Scientist: The target is an HTH hxlR-type domain-containing protein: MTQKNNYDRPYGCSVEATLSVIGGRWKPVIIFNLLQNDVLRFGELKKKIKGITQRMLVNQLRELEKDNIVARKVYAEVPPRVEYSLTDYGRTLEPIMISMRDWGAEHMNVKCD

The starting nanobody, numbered sequentially, is: EVQLVESGGGLVKPGGSLRLSCAASGFIFDDNIMFWFRQAPGKEREFVSAIVSADRTLYADSVKGRFTISRDNAKNSLYLQMNSLRAEDTAVYYCVTLDENTEDEESYWGQGTLVTVSS

Modelled complex:
């Protein structure tokens, strides 16, 4: 069984590539919050994302960092602190995130600033 | 529950080398940023080095080129190779992690290991 024989969709690979980076339940929401707030600490980000566990957020942030979407800035003060922001590359996702927000708001009649 | 135990400190002559170790437990070692801080007699604690991710390390200017931080995730261990030691490197060295798994972002500090550089 396979739907593999008739691939004539020119955008299928491109959309899959996008989803490989930002796909899933949490990554678009993480990216959106960092667009909205510029810089957040881990605890602040976790509070803004309803339902995410600490372990899930760590894993998601690590994957986004590996993909060069999120920057993890370490301040070597006493005590040390860490901040999260979008990289310049990550910020290029803004039109996509805005479109997702706008479509979702219309579809479900929900609002997220 | 977080435990950080440093070892490898001692007395060494200027120009010598020493390797510090830190055994870690009670958290997911692979995901946490690990630091070395130090406190010289009569001084405030200061940053020495950090390993942020597999290939991203940070060093204080005073130790850059002389110290090398590394980690072994299989052994839950952090290391600091200290070469070309100078008298001003005399300090208690602390292994530190920032607990990103909590909303409090608390830092956890080991008990420290003393390094004395003296002729």
């Amino acid at each position: 069984m396979t739907q593999k024989n008739n691939y004539d969709r020119p955008y299928g690979c491109s959309v899959e590539a996008t989803l490989s980076v930002i796909g899933g339940r949490w990554k678009p929401v993480i990216i959106f919050n960092l667009l909205q707030n510029d810089v957040l600490r881990f605890g602040e980000l976790k509070k803004k994302i309803k339902g995410i566990t600490q372990r899930m957020l760590v894993n998601q942030l690590r994957e986004l960092e590996k993909d060069n979407i999120v920057a993890r800035k370490v301040y070597a003060e006493v005590p040390p602190r860490v901040e999260y922001s979008l990289t310049d590359y990550g910020r290029t996702l803004e039109p996509i995130m805005i479109s997702m927000r706008d479509w979702g708001a219309e579809h479900m009649n929900v609002k997220c600033d | 529950e977080v435990q950080l135990v440093e070892s490898g400190g001692g007395l060494v002559k200027p120009g010598g080398s020493l390797r510090l170790s830190c055994a870690a437990s009670g958290f997911i070692f692979d995901d946490n940023i690990m630091f070395w801080f130090r406190q010289a007699p009569g001084k405030e604690r200061e940053f020495v080095s950090a390993i942020v991710s597999a290939d991203r390390t940070l060093y204080a200017d005073s130790v850059k080129g002389r110290f090398t931080i590394s980690r072994d995730n299989a052994k839950n261990s952090l290391y600091l190779q200290m070469n070309s030691l100078r008298a001003e490197d005399t300090a208690v060295y602390y292994c530190v992690t920032l607990d990103e798994n909590t909303e409090d972002e608390e830092s956890y500090w080991g008990q420290g290991t003393l390094v004395t550089v003296s002729s």

Colleague: All structures and outcomes here are computed predictions, untested by experiment.

Scientist: The first candidate changes the binder by F35I, N101G and E105D. F35 rests on target V74 and P80, N101 grazes target F42 and Q54, and E105 salt-bridges target R41. Is association disrupted?

Colleague: Yes, predicted association suffers. D105 keeps the bridge, but I35 loses target V74, so reduced packing may contribute. The start remains the baseline.

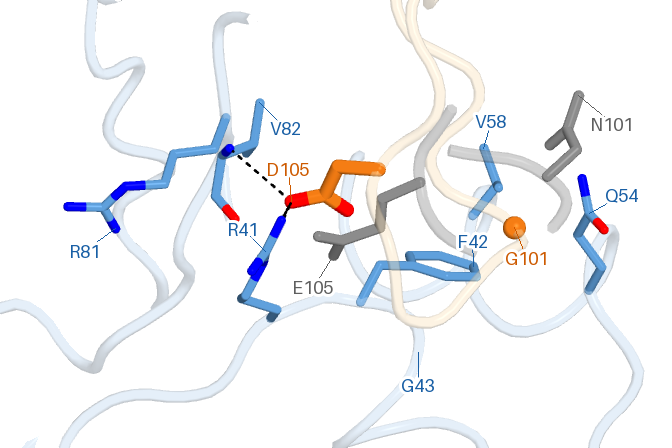
E105D and N101G near target R41, F42 and Q54, with old side chains gray, new ones orange and target residues blue. The close-ups each come from a single predicted structure, whose polar contacts are dashed; only those that persist from model to model count as bonds in the text.

Scientist: Do N32F, I33V and E105G improve binding, or are they a liability? N32 has no stable contact, I33 touches target R72 and V82, and E105 pairs with target R41.

Colleague: Neither; they're predicted to be neutral. V33 trades target R72 for V74, and G105 gives up the bridge, which may be dispensable.

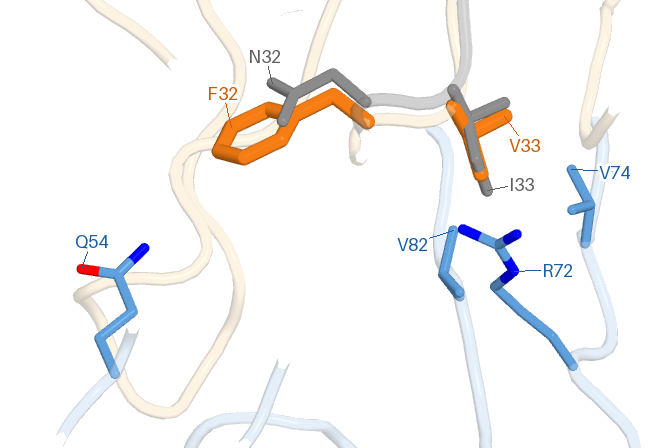
I33V and N32F near target Q54, R72, V74 and V82.

Scientist: Is I33V with T102S and E103V stronger or weaker than the baseline? T102 lacks a steady partner, and E103 brushes target G43 and K47.

Colleague: About on par, as modelled. V33 again reaches target V74, and V103 meets target E44, without evident net benefit.

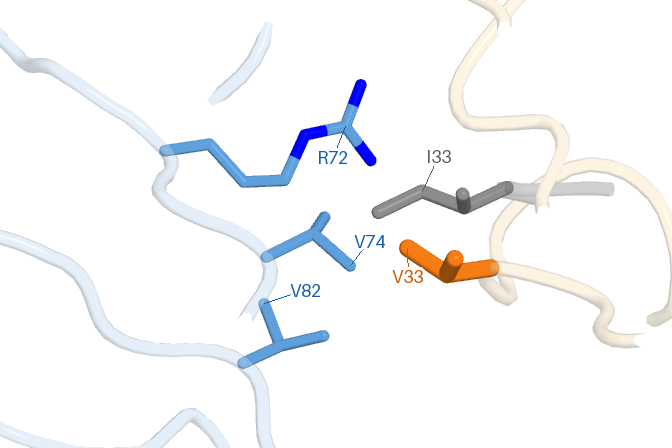
I33V beside target R72, V74 and V82.

Scientist: Do I28T, N101F and S107D disrupt association? I28 lies against target R55, N101 skims target F42 and Q54, and S107 skims target P79 and P80.

Colleague: No, predicted association is promoted, making this the baseline. T28 loses its contact, D107 settles on target P80, and F101, in CDR3, covers target F42, Q54 and V58. Burying that largely nonpolar patch plausibly helps, though the ring's contribution isn't isolated.

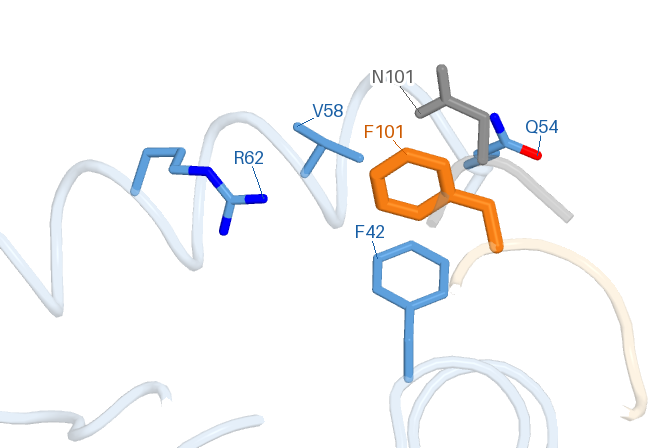
N101F beside target F42, Q54 and V58.

Scientist: Are V52D, E100Y and E105Y an improvement or a liability? V52 touches target V74 and makes a backbone hydrogen bond with target R72. E100 salt-bridges that arginine and hydrogen-bonds to target Y84, while E105 pairs with target R41.

Colleague: A large predicted liability. D52 bridges to target R72, but the tyrosines forfeit both glutamates' bridges and the bond to target Y84. Relocating a charge apparently doesn't compensate.

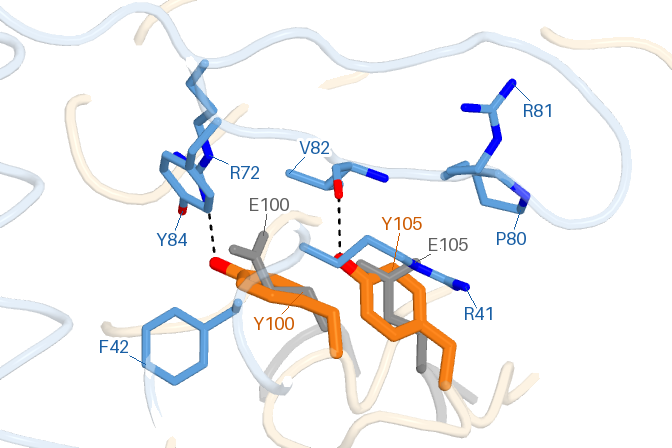
E100Y and E105Y near target R41, F42, R72 and Y84.

Scientist: Is the F29Y, L98V, D107Q candidate stronger or weaker? F29 has no lasting contact, L98 touches target P80 and R81, and D107 touches that same proline.

Colleague: Weaker, by prediction. Y29 hydrogen-bonds to target Q54 and Q107 shifts to target P79, but V98 loses target R81, perhaps because valine is too short.

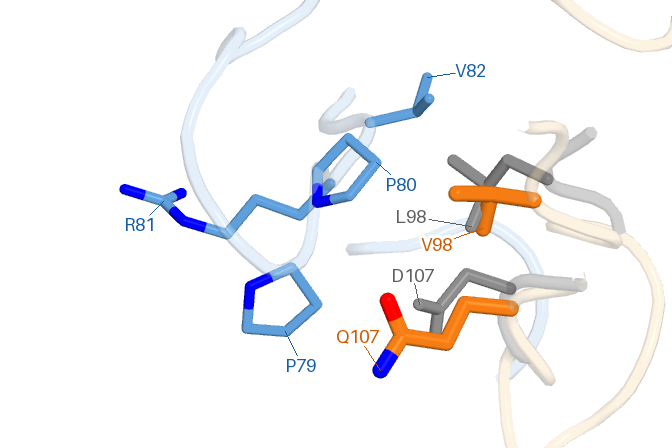
L98V and D107Q near target P79, P80 and R81.

Scientist: Do F29M, F101Y and E105G disrupt association? F29 is unengaged, F101 covers target F42, Q54 and V58, and E105 bridges to target R41.

Colleague: Yes, modelled association is disrupted. Y101 covers the same residues, and G105 loses the bridge. Since an earlier candidate tolerates E105G, the added hydroxyl may suit this patch poorly, although M29 could also matter.

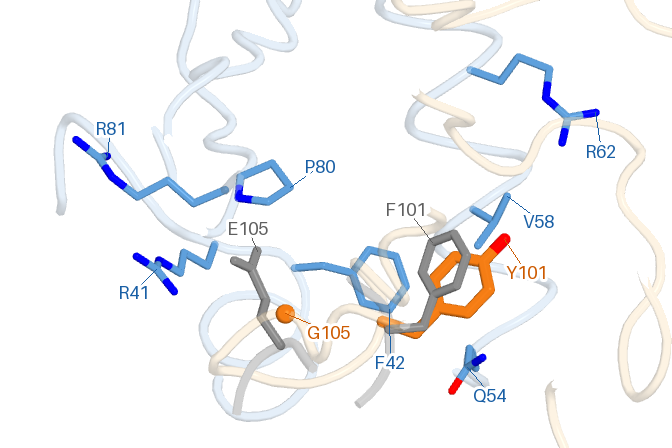
F101Y and E105G near target R41, F42, Q54 and V58.

Scientist: Do V52I, F101E and D107A help or hurt? V52 contacts target R72 and V74, F101 the target's F42 patch, and D107 target P80.

Colleague: They hurt predicted binding. I52 keeps both neighbors but not the backbone bond, A107 makes only glancing contact, and E101 retains just target Q54. A carboxylate is probably a poor cover for nonpolar surface.

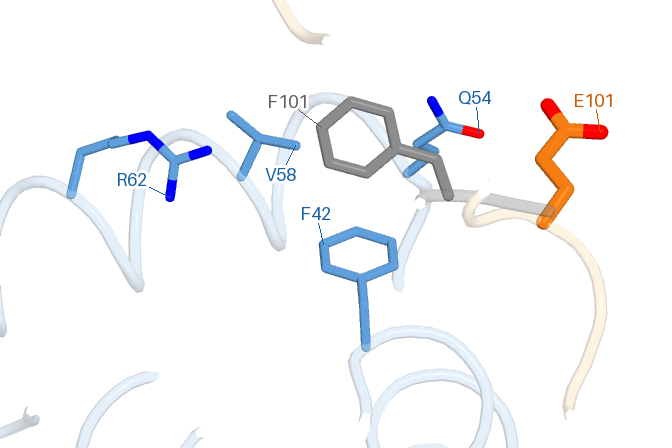
F101E beside target F42, Q54 and V58.

Scientist: Is binding stronger or weaker with V52S, E103V and E105S? V52 meets target R72 and V74, while E103 and E105 salt-bridge target K47 and R41, respectively.

Colleague: Far weaker, in the prediction. No reliable arrangement emerges, so contacts can't explain it, but removing two acids facing basic residues may be costly.

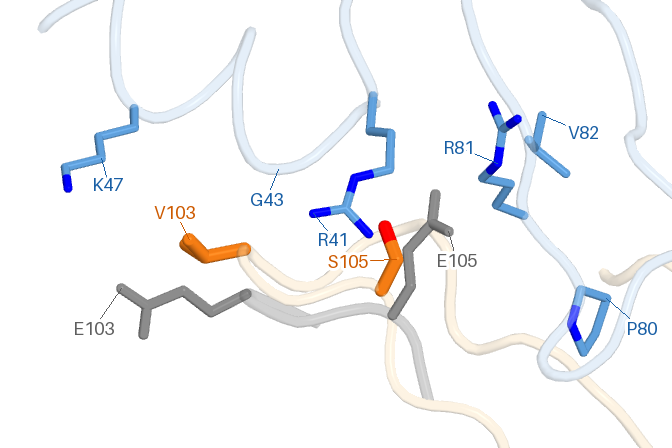
E105S and E103V with target R41 and K47.

Scientist: Do D30S, N32F and I33V disrupt association? Of these CDR1 residues, only I33 has steady contacts, with target R72 and V74.

Colleague: No, computed association improves, and this becomes the baseline. V33 keeps only target V74, and S30 and F32 remain unengaged. The contacts offer no clear explanation; an effect on loop shape is possible.

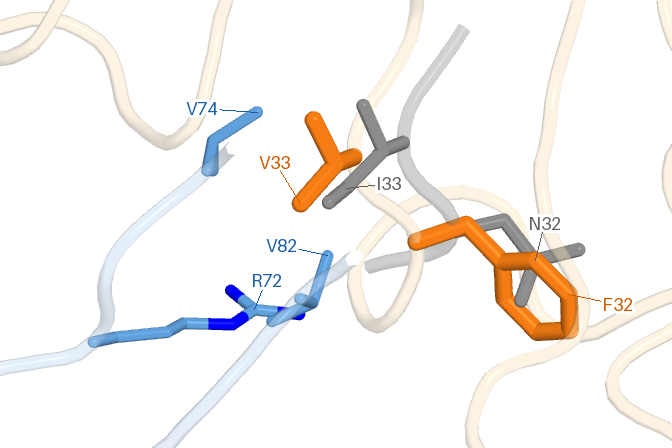
I33V and N32F near target R72, V74 and V82.

Scientist: Do E100D, E105M and D107W improve binding or impair it? E100 engages target R72, V82 and Y84, E105 target R41, and D107 now target P79.

Colleague: They're predicted to impair it severely, leaving no trustworthy pose. Aspartate may fall short of glutamate's partners, or tryptophan may crowd the target's loop.

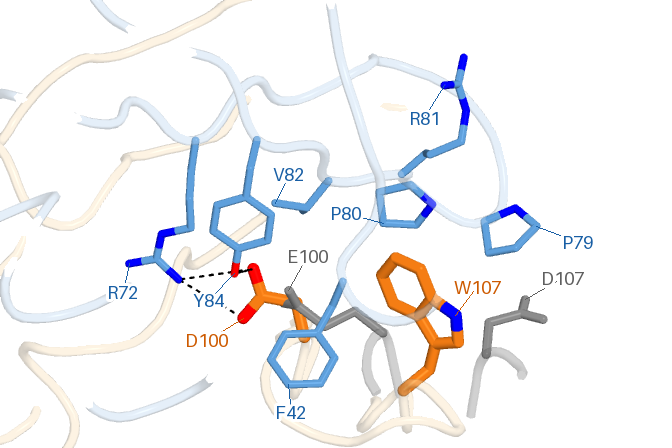
E100D and D107W with target R72, P79 and Y84.

Scientist: Is the D31L, L98D, E100N candidate stronger or weaker? D31 has a backbone bond with target R72, L98 lies along target P80, R81 and V82, and E100 holds target R72 and Y84.

Colleague: Much weaker, as computed, with no convincing placement. Charging a hydrophobic contact and neutralizing a salt bridge could each contribute.

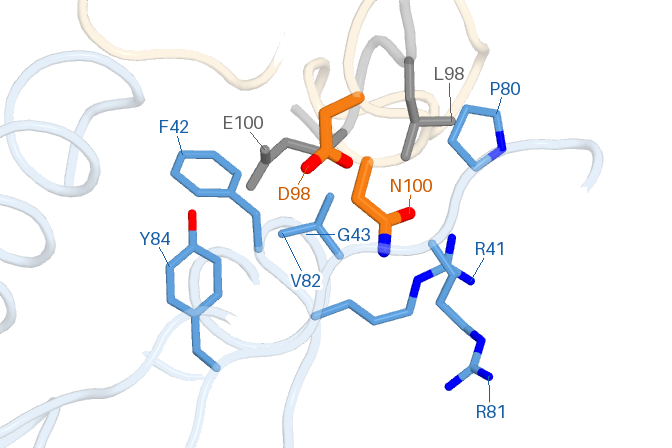
E100N and L98D with target P80, R81, V82 and Y84.

Scientist: Do M34K, T102S and E105G disrupt association? M34 and T102 lack stable contacts, and E105 bridges to target R41.

Colleague: No, predicted association is promoted, and all three join the baseline. K34 and G105 have no steady partners, while S102 grazes target G43. Binder F35 and F37 gain target A76, so the benefit may be indirect. The lost bridge again looks dispensable.

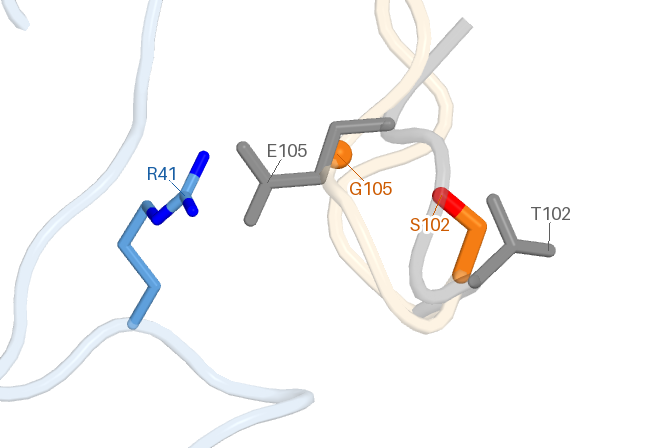
E105G and T102S with target R41.

Scientist: Are V33I, F101G and D107A an asset or a liability? V33 now only brushes the target, F101 covers target F42, Q54 and V58, and D107 touches target P80.

Colleague: A major predicted liability. I33 reaches target R72 and A107 keeps target P80, but G101 leaves its patch almost bare, the likeliest cause.

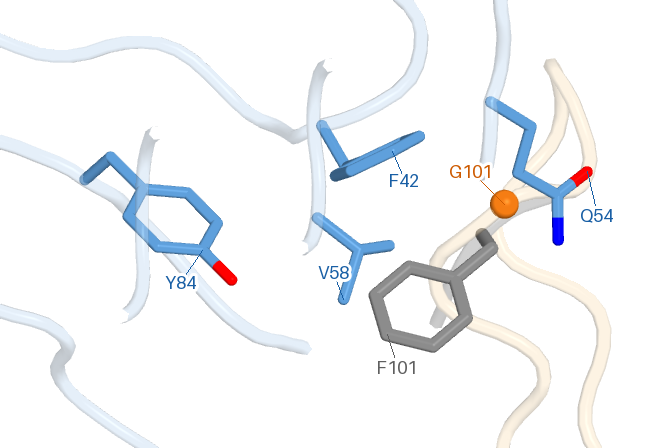
F101G beside target F42, Q54 and V58.

Scientist: Do F101N, S102T and D104Y make a stronger or weaker binder? F101 occupies that patch, S102 skims target G43, and D104 has a backbone bond with target R41.

Colleague: Far weaker, as modelled. Y104 keeps the bond and adds packing against target R41 and E44, but N101 loses target F42 and V58. That again suggests the phenyl ring matters.

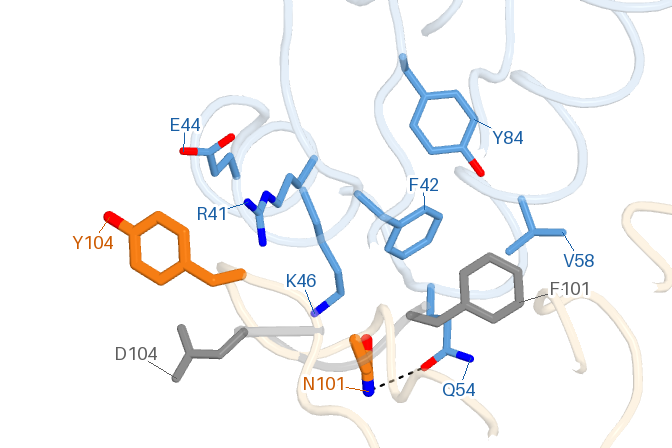
F101N and D104Y near target R41, F42, E44 and V58.

Scientist: Do F35Y, F101M and S102T disrupt association? F35 sits against target V74, A76 and P80, F101 on its patch, and S102 near target G43.

Colleague: Yes, predicted association is badly disrupted, with no dependable pose to inspect. The hydroxyl might crowd a nonpolar site, and flexible methionine might replace a flat ring poorly.

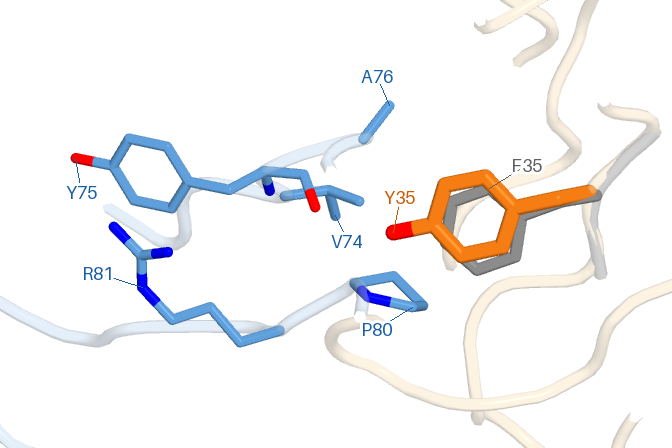
F35Y laid onto the earlier design's pose, near target V74, A76 and P80.

Scientist: Which design is best overall?

Colleague: The one carrying I28T, D30S, N32F, I33V, M34K, N101F, T102S, E105G and S107D. It has a confidently modelled interface and is predicted to bind far better than the start: EVQLVESGGGLVKPGGSLRLSCAASGFTFSDFVKFWFRQAPGKEREFVSAIVSADRTLYADSVKGRFTISRDNAKNSLYLQMNSLRAEDTAVYYCVTLDEFSEDGEDYWGQGTLVTVSS

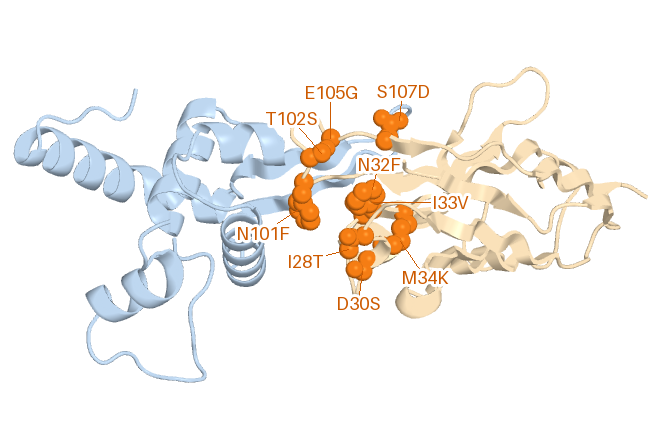
The final complex, with the target pale blue, the binder pale orange and side chains differing from the start as orange spheres.

Scientist: What does this target want from a binder?

Colleague: The predictions favor nonpolar packing along target V74 to P80, supplied by binder F35 and V52 and framework F37, F47 and W109, with R45 alongside. In CDR3, they favor leucine at 98 against target P80 and R81, glutamate at 100 reaching target R72 and Y84, and phenylalanine at 101 over target F42, Q54 and V58. Binder E103 pairs with target K47 but appears replaceable, and position 105 needs no acid.

Because the changes come in groups, individual effects remain inferences. Still, the predictions argue against shrinking or adding polarity to binder F35, L98 and F101, and against shortening or neutralizing E100.